# Mutations in a minibinder against a YjgF family protein

A methionine in a loop near the target's C terminus, followed directly by a proline and a serine, offers a flexible nonpolar surface beside hydrogen-bonding groups. The target is a YjgF family translation initiation inhibitor from Cytophagales, and the binder is a helical protein of 73 residues.

Target sequence: MKRLLLAAALLGGAQLASAQTAAPAKSLNRQTFNLHAAGENQYGYAQAVLVGNTLYISGTVHPGKTMAEQVAGIYRTLEKTLAHHGLGFQHVVKENVYTVDLNAFPQENELRKKYYNGVYPTATWVEVKRLLMPSALVEIELIAMKPTP

Starting binder: GQMTKEQAEQLIELVREIDENGDSDEIARAKRKAFFEEKGLSKVLQNELLHYFGILREEIDEFEDTIMMFVDD

Predicted starting complex, target first:
Amino acid sequence: MKRLLLAAALLGGAQLASAQTAAPAKSLNRQTFNLHAAGENQYGYAQAVLVGNTLYISGTVHPGKTMAEQVAGIYRTLEKTLAHHGLGFQHVVKENVYTVDLNAFPQENELRKKYYNGVYPTATWVEVKRLLMPSALVEIELIAMKPTP
Amino acid sequence: GQMTKEQAEQLIELVREIDENGDSDEIARAKRKAFFEEKGLSKVLQNELLHYFGILREEIDEFEDTIMMFVDD
């Protein structure tokens, strides 16, 4: 029957064509990672996106009453995000720190340095008027690179 | 927007109930959103709490301390 033959050919052809020739100048070979997909999808972001060998990690906050508590929690969260991709802080090439209190954040630098363990990223530390989460004192984003085989 | 001590205690009880029931992350988030809307918490506070609870779901001990961050004087 014409419809059955057409359906079989279309399914086979579409599967083969999509496997063979998806050369999308407009699409990226990306892999998305979510810490909490429901919230991230609701607000339209992902904790991390891997494109080729480059891992882009969203600005990360963590609850806490003090800068020290928030920084410690942020680095634990970033550690988990890196580890999901088989990476550690030695793979981080860029760090941006956004804080409402640039006098307080540098006091946590020894904890930060322990995570990097002598292999330091490029870094920017700036004071901002406010962060999206009103209780957040600091927000940190990273870029990391996977080693090539 | 912050919350009263009574509202915080009720939210702590909800968090404990969610954990005891073994609710999925999706069900837990929905129950928390319903609580926030029922109590009339500001949208900003709701968003902060939902974000932090997403981060903390593997750090359950920190839920109560986090909730108490937002209690009015």
């Amino acid at each position: 029957m014409k419809r059955l033959l057409l359906a079989a050919a279309l399914l086979g052809g579409a599967q083969l064509a999509s496997a063979q020739t998806a050369a999308p100048a407009k699409s990226l070979n990306r892999q998305t990672f979510n810490l909490h997909a429901a919230g991230e999808n609701q607000y339209g972001y992902a904790q991390a996106v891997l494109v080729g060998n480059t891992l882009y990690i969203s600005g990360t906050v963590h609850p806490g009453k003090t800068m020290a508590e928030q920084v410690a929690g942020i680095y634990r969260t970033l550690e988990k995000t890196l580890a999901h991709h088989g990476l550690g802080f030695q793979h981080v090439v860029k760090e941006n720190v956004y804080t409402v209190d640039l006098n307080a954040f540098p006091q946590e630098n020894e904890l930060r340095k322990k995570y990097y363990n002598g292999v330091y990223p490029t870094a920017t530390w700036v004071e901002v008027k406010r962060l999206l989460m009103p209780s957040a004192l600091v927000e940190i984003e990273l870029i990391a690179m996977k080693p090539t085989p | 927007g912050q919350m009263t001590k009574e509202q915080a205690e009720q939210l702590i009880e909800l968090v404990r109930e969610i954990d005891e029931n073994g609710d999925s992350d999706e069900i837990a988030r929905a129950k928390r959103k319903a609580f926030f809307e029922e109590k009339g918490l500001s949208k900003v506070l709701q968003n902060e709490l939902l974000h932090y609870f997403g981060i903390l779901r593997e750090e359950i001990d920190e839920f109560e301390d986090t909730i108490m961050m937002f209690v009015d004087d």

Every structure and outcome here reflects a computed view of the interface, not a laboratory measurement. Each design is made from, and compared with, the best so far, called the working design. Mutated positions always belong to the binder.

## H to M at position 51

This mutation leaves the binder's predicted hold on the target about as it was. In helix 3, H51 rests against target M133, while methionine also reaches target Y43 and Y45. The wider contact brings no clear gain, and histidine stays.

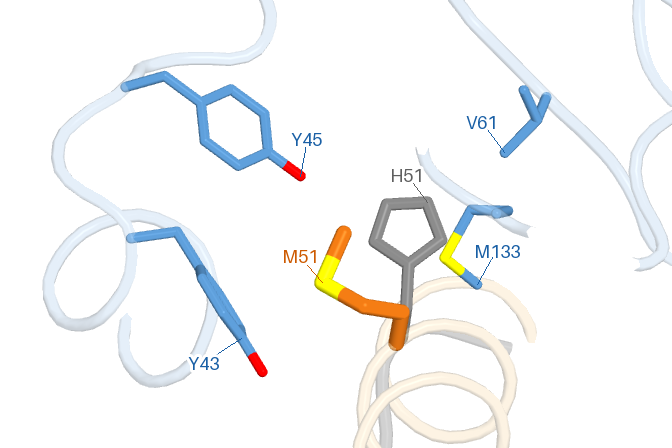
H to M at position 51 near target Y43, Y45 and M133, with the old side chain gray, the new one orange and target residues blue. Each close-up shows one of several predicted models, with close polar atoms joined by dashes; only those that persist from model to model count as bonds in the text.

## H to P at position 51

Proline here may render the binder far less potent at binding the target. No reliable pose emerges to replace the histidine's contact with target M133. Proline lacks a backbone NH and probably disrupts helix 3. It is discarded.

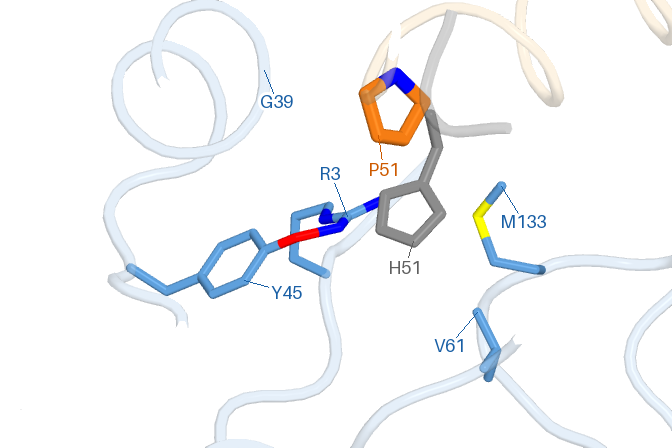
H to P at position 51, with target Y45, V61 and M133.

## R to D at position 29

Judged against the working design, aspartate confers no clear change in predicted binding. In helix 2, R29 lies against target A38 and hydrogen-bonds to target Q42; D29 bonds to target H36 instead. One polar contact may substitute for another, and arginine stays.

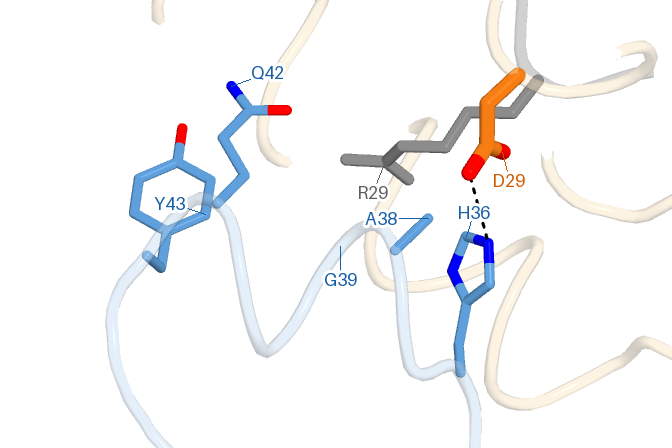
R to D at position 29, with target H36, A38 and Q42.

## V to E at position 44

This helix 3 mutation spares predicted affinity. Both side chains touch target P134, suggesting that the position tolerates a charge. The mutation is not adopted here.

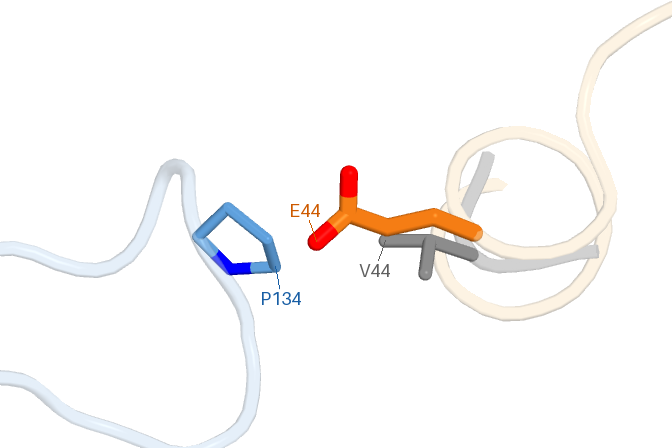
V to E at position 44, beside target P134.

## V to I at position 44, Y to F at 52, E to L at 58 and E to F at 59

Together these mutations leave the modelled hold much looser, with no dependable pose, and are dropped. Phenylalanine lacks the hydroxyl that Y52 offers to target S135, and cannot reproduce the salt bridge from loop residue E59 to target K80. Either loss could matter, but neither is isolated.

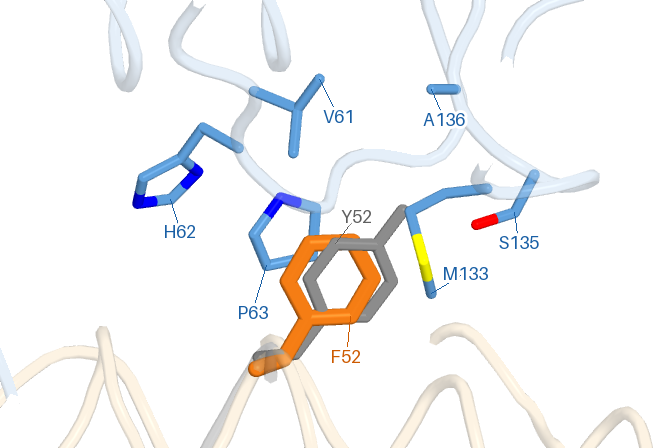
Y to F at position 52, with target P63, M133 and S135.

## Y to D at position 52 and L to Y at 56

The pair may make the binder far less potent, and is set aside. Both original helix 3 residues lie against target P63, whose ring suits nonpolar partners. Aspartate removes an aromatic surface and tyrosine adds bulk, but without a credible pose their effects cannot be separated.

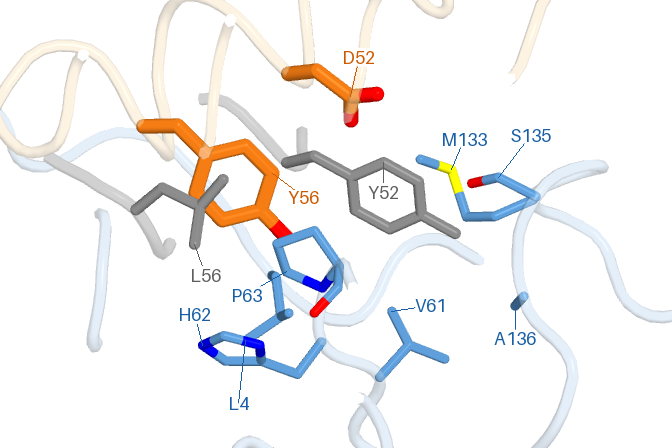
Y to D at position 52 and L to Y at 56, with target H62, P63 and S135.

## E to K at position 59 and M to Q at 69

Against the working design, these mutations confer diminished predicted binding. K59 loses the salt bridge to target K80, plausibly because both now carry positive charge. In helix 4, M69 covers target P63, G64 and K65, whereas Q69 contacts only G64, adding a hydrogen bond to its backbone. Neither mutation is kept.

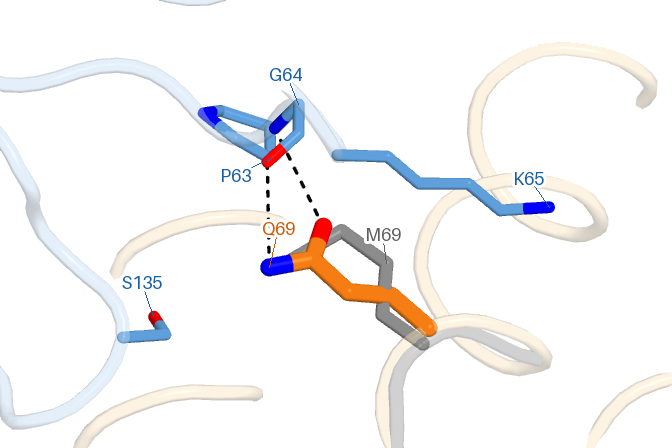
M to Q at position 69, with target P63, G64 and K65.

## I to T at position 55, L to V at 56, R to I at 57 and E to Q at 62

This set compromises predicted affinity and is rejected. The pose shifts: positions 55 and 56 leave target V61, H62 and P63 for target H36 and L35, which loop position 57 no longer holds. Q62 trades a salt bridge with target R76 for hydrogen bonds to target T77 and K80. Binder Y52 also loses its bond to target S135. The smaller side chains may anchor helix 3 less well.

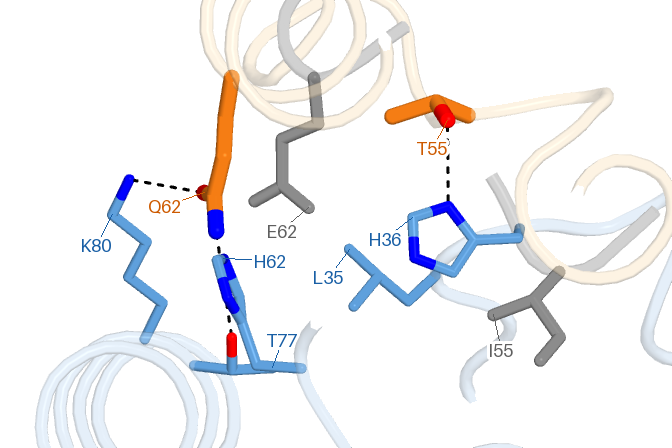
I to T at position 55 and E to Q at 62, with target H36, T77 and K80 and the old binder laid onto the new pose.

## E to K at position 38, K to R at 43, H to F at 51 and M to K at 68

These mutations leave the predicted hold far looser and are not retained. Of the original residues, only H51 steadily touches the target, at M133. A phenyl ring may fit poorly there, or the added positive charge may be unfavorable; no trustworthy pose is available to decide.

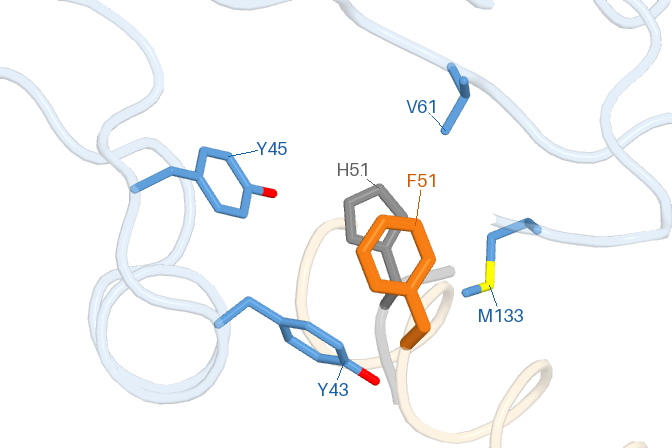
H to F at position 51, with target Y43, Y45 and M133.

## I to L at position 55, L to R at 56, E to T at 58 and E to D at 59

This combination may render the binder much less potent, with its placement uncertain, and is abandoned. It reshapes the contact with target V61 and H62, introduces a charge where leucine met target P63, and shortens the acid paired with target K80. Any of these could contribute.

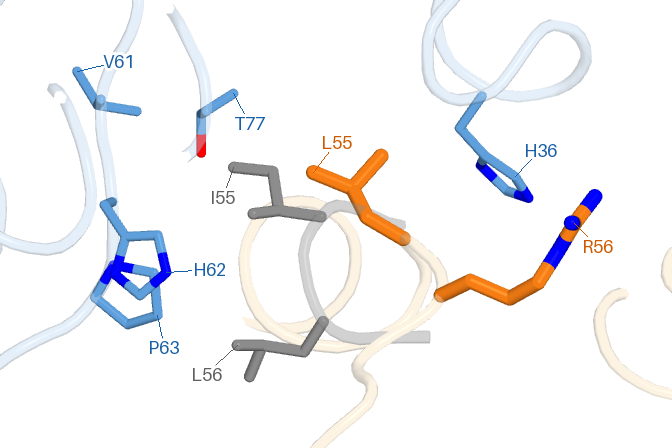
I to L at position 55 and L to R at 56, laid onto the earlier pose beside target V61, H62 and P63.

## E to M at position 48

Relative to the working design, methionine confers greatly diminished predicted binding and yields no reliable pose. In helix 3, E48 lies along target M133 and P134 and hydrogen-bonds to both backbone and side chain of target S135. Methionine has similar reach but no carboxylate, implying that these bonds help position the binder. Glutamate stays.

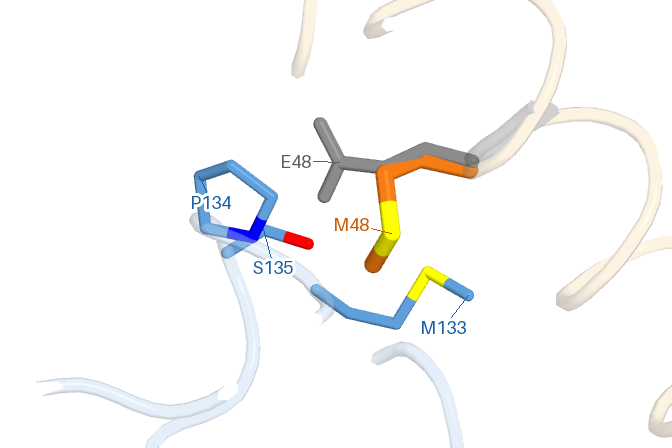
E to M at position 48, laid onto the earlier pose beside target M133, P134 and S135.

## N to I at position 47, E to M at 48, L to Y at 56 and T to I at 66

This set severely compromises predicted affinity, leaves the pose unresolved and is discarded. It removes the hydrogen-bonding group that N47 presents to target Y43 and alters residues facing target P63. Because M48 alone is so damaging, little can be inferred about the others.

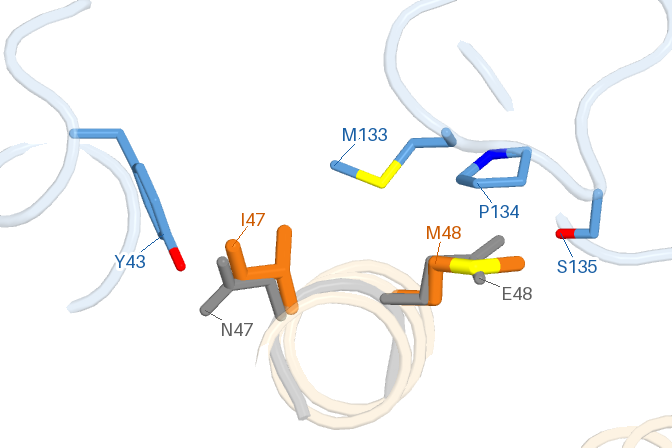
N to I at position 47 and E to M at 48, laid onto the earlier pose beside target Y43, M133 and S135.

## L to Q at position 50

Glutamine leaves the predicted hold tighter, and this becomes the working design. Neither residue steadily touches the target, so contacts do not explain the gain. A polar side chain may simply suit this spot on helix 3.

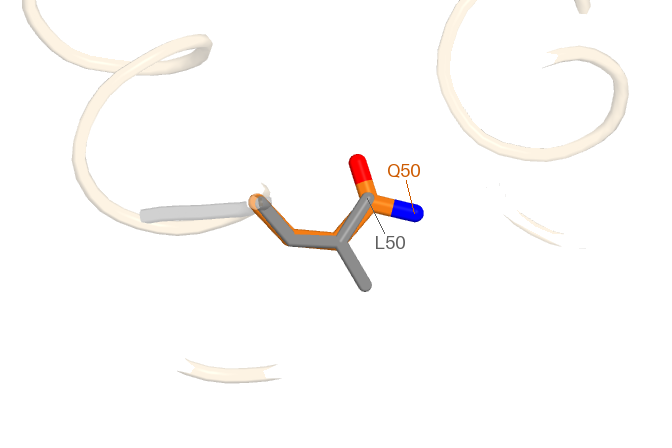
L to Q at position 50, with no target residue near enough to draw.

## R to F at position 29, V to E at 44, N to F at 47 and H to I at 51

These mutations may render the binder more potent, and all are carried forward. F29 gives up arginine's hydrogen bond to target Q42 and spreads over target A38, G39, Q42 and Y43. F47 and I51 likewise exchange hydrogen bonds for packing: both meet target Y43 and M133, with F47 reaching L132 and I51 touching Y45. E44 only grazes target P134. Binder Q50 now also meets target Y43, while E59 loses links to target H62 and R76. Nonpolar burial around target Y43 and M133 is a plausible cause, though no single mutation can be credited.

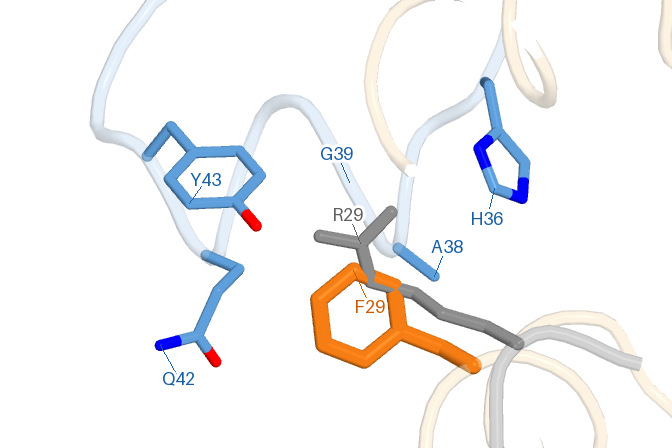
R to F at position 29, with target A38, G39, Q42 and Y43.

## A to E at position 30 and R to M at 32

Judged against the updated working design, this helix 2 pair confers improved predicted binding and is adopted. R32 only brushes target H36, and neither new residue makes steady contact. Elsewhere, binder D25 gains a hydrogen bond to the backbone of target A37, and binder Y52 reaches target H62. The benefit may therefore be indirect.

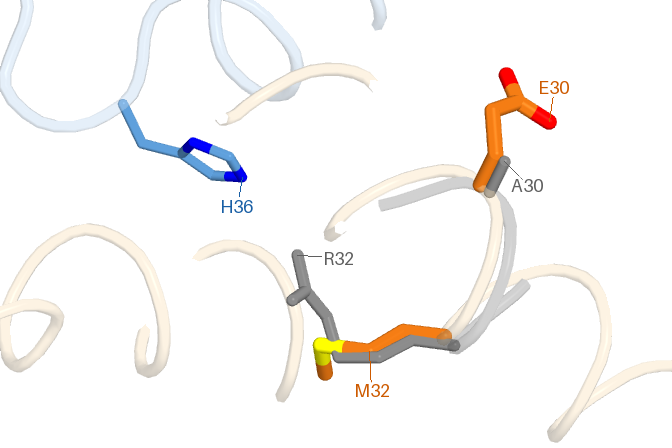
A to E at position 30 and R to M at 32, with target H36.

## F to Y at position 29 and I to F at 55

The pair compromises predicted affinity and is not kept. Y29 retains the partners of F29, while F55 extends beyond target V61 and H62 to L35, T60 and T77. Wider contact does not explain the loss; the larger ring may crowd the site, or the added hydroxyl may be costly to bury.

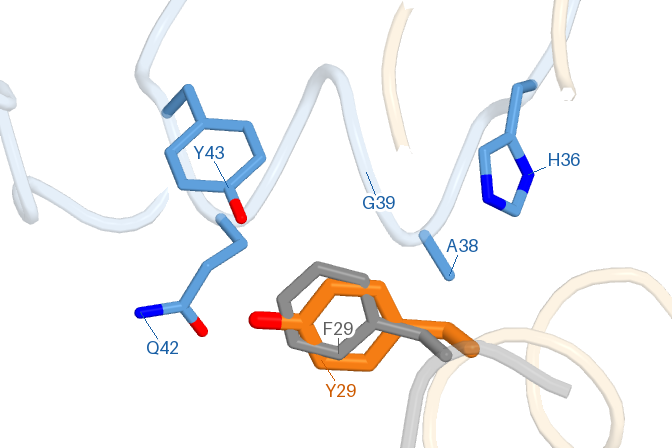
F to Y at position 29, with target A38, G39, Q42 and Y43.

## L to W at position 56

Tryptophan leaves the predicted hold looser, so leucine stays. W56 presses on target H62 and P63, which L56 only skims. However, binder I55 loses target V61 and binder E62 loses its salt bridge to target R76, suggesting that the bulky ring displaces its neighbors.

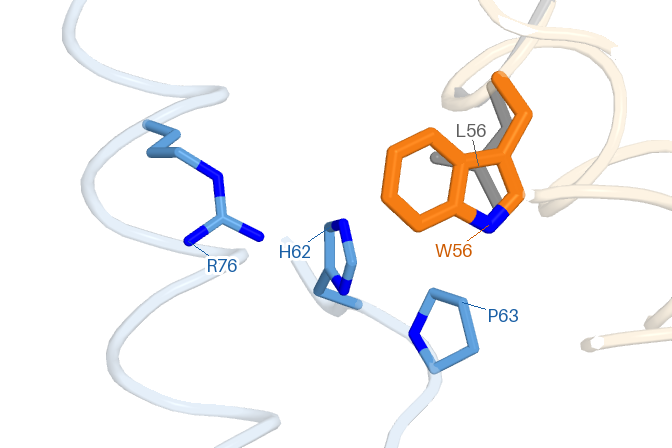
L to W at position 56, with target H62, P63 and R76.

## The final design

The best design overall is the one completed by A to E at position 30 and R to M at 32. It also carries F29, E44, F47, Q50 and I51. Its modelled interface is confident, and its predicted binding is far better than at the start.

Final binder: GQMTKEQAEQLIELVREIDENGDSDEIAFEKMKAFFEEKGLSKELQFELQIYFGILREEIDEFEDTIMMFVDD

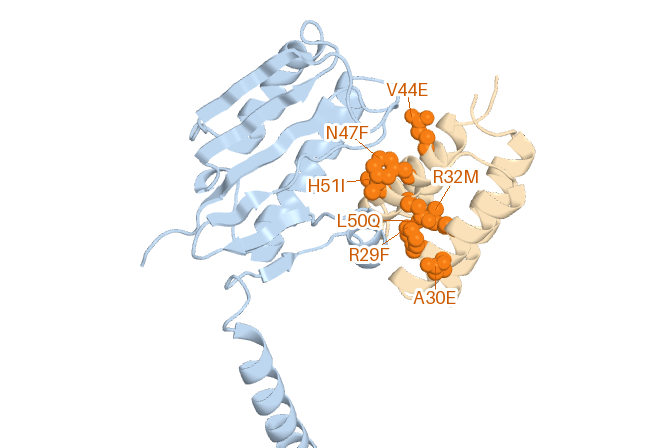
The final complex, with the target pale blue, the binder pale orange and side chains that differ from the start as orange spheres.

## What the predictions favor

The clearest preference is for glutamate at binder position 48, bonded to target S135. Around target Y43 and M133, the predictions favor nonpolar F29, F47 and I51, supported as a group. They also favor keeping binder Y52 between target P63 and S135, I55 against target V61 and H62, M69 over target G64 and K65, and E59 and E62 opposite target K80 and R76, although these are tested only in combinations.

Position 44 accepts valine or glutamate, and Q50 and the E30 and M32 pair help for less evident reasons. The predictions disfavor proline at 51, methionine at 48 and tryptophan at 56, along with combinations that remove the acid at 59 or resize position 55. Added contact alone does not reliably improve predicted binding to this target.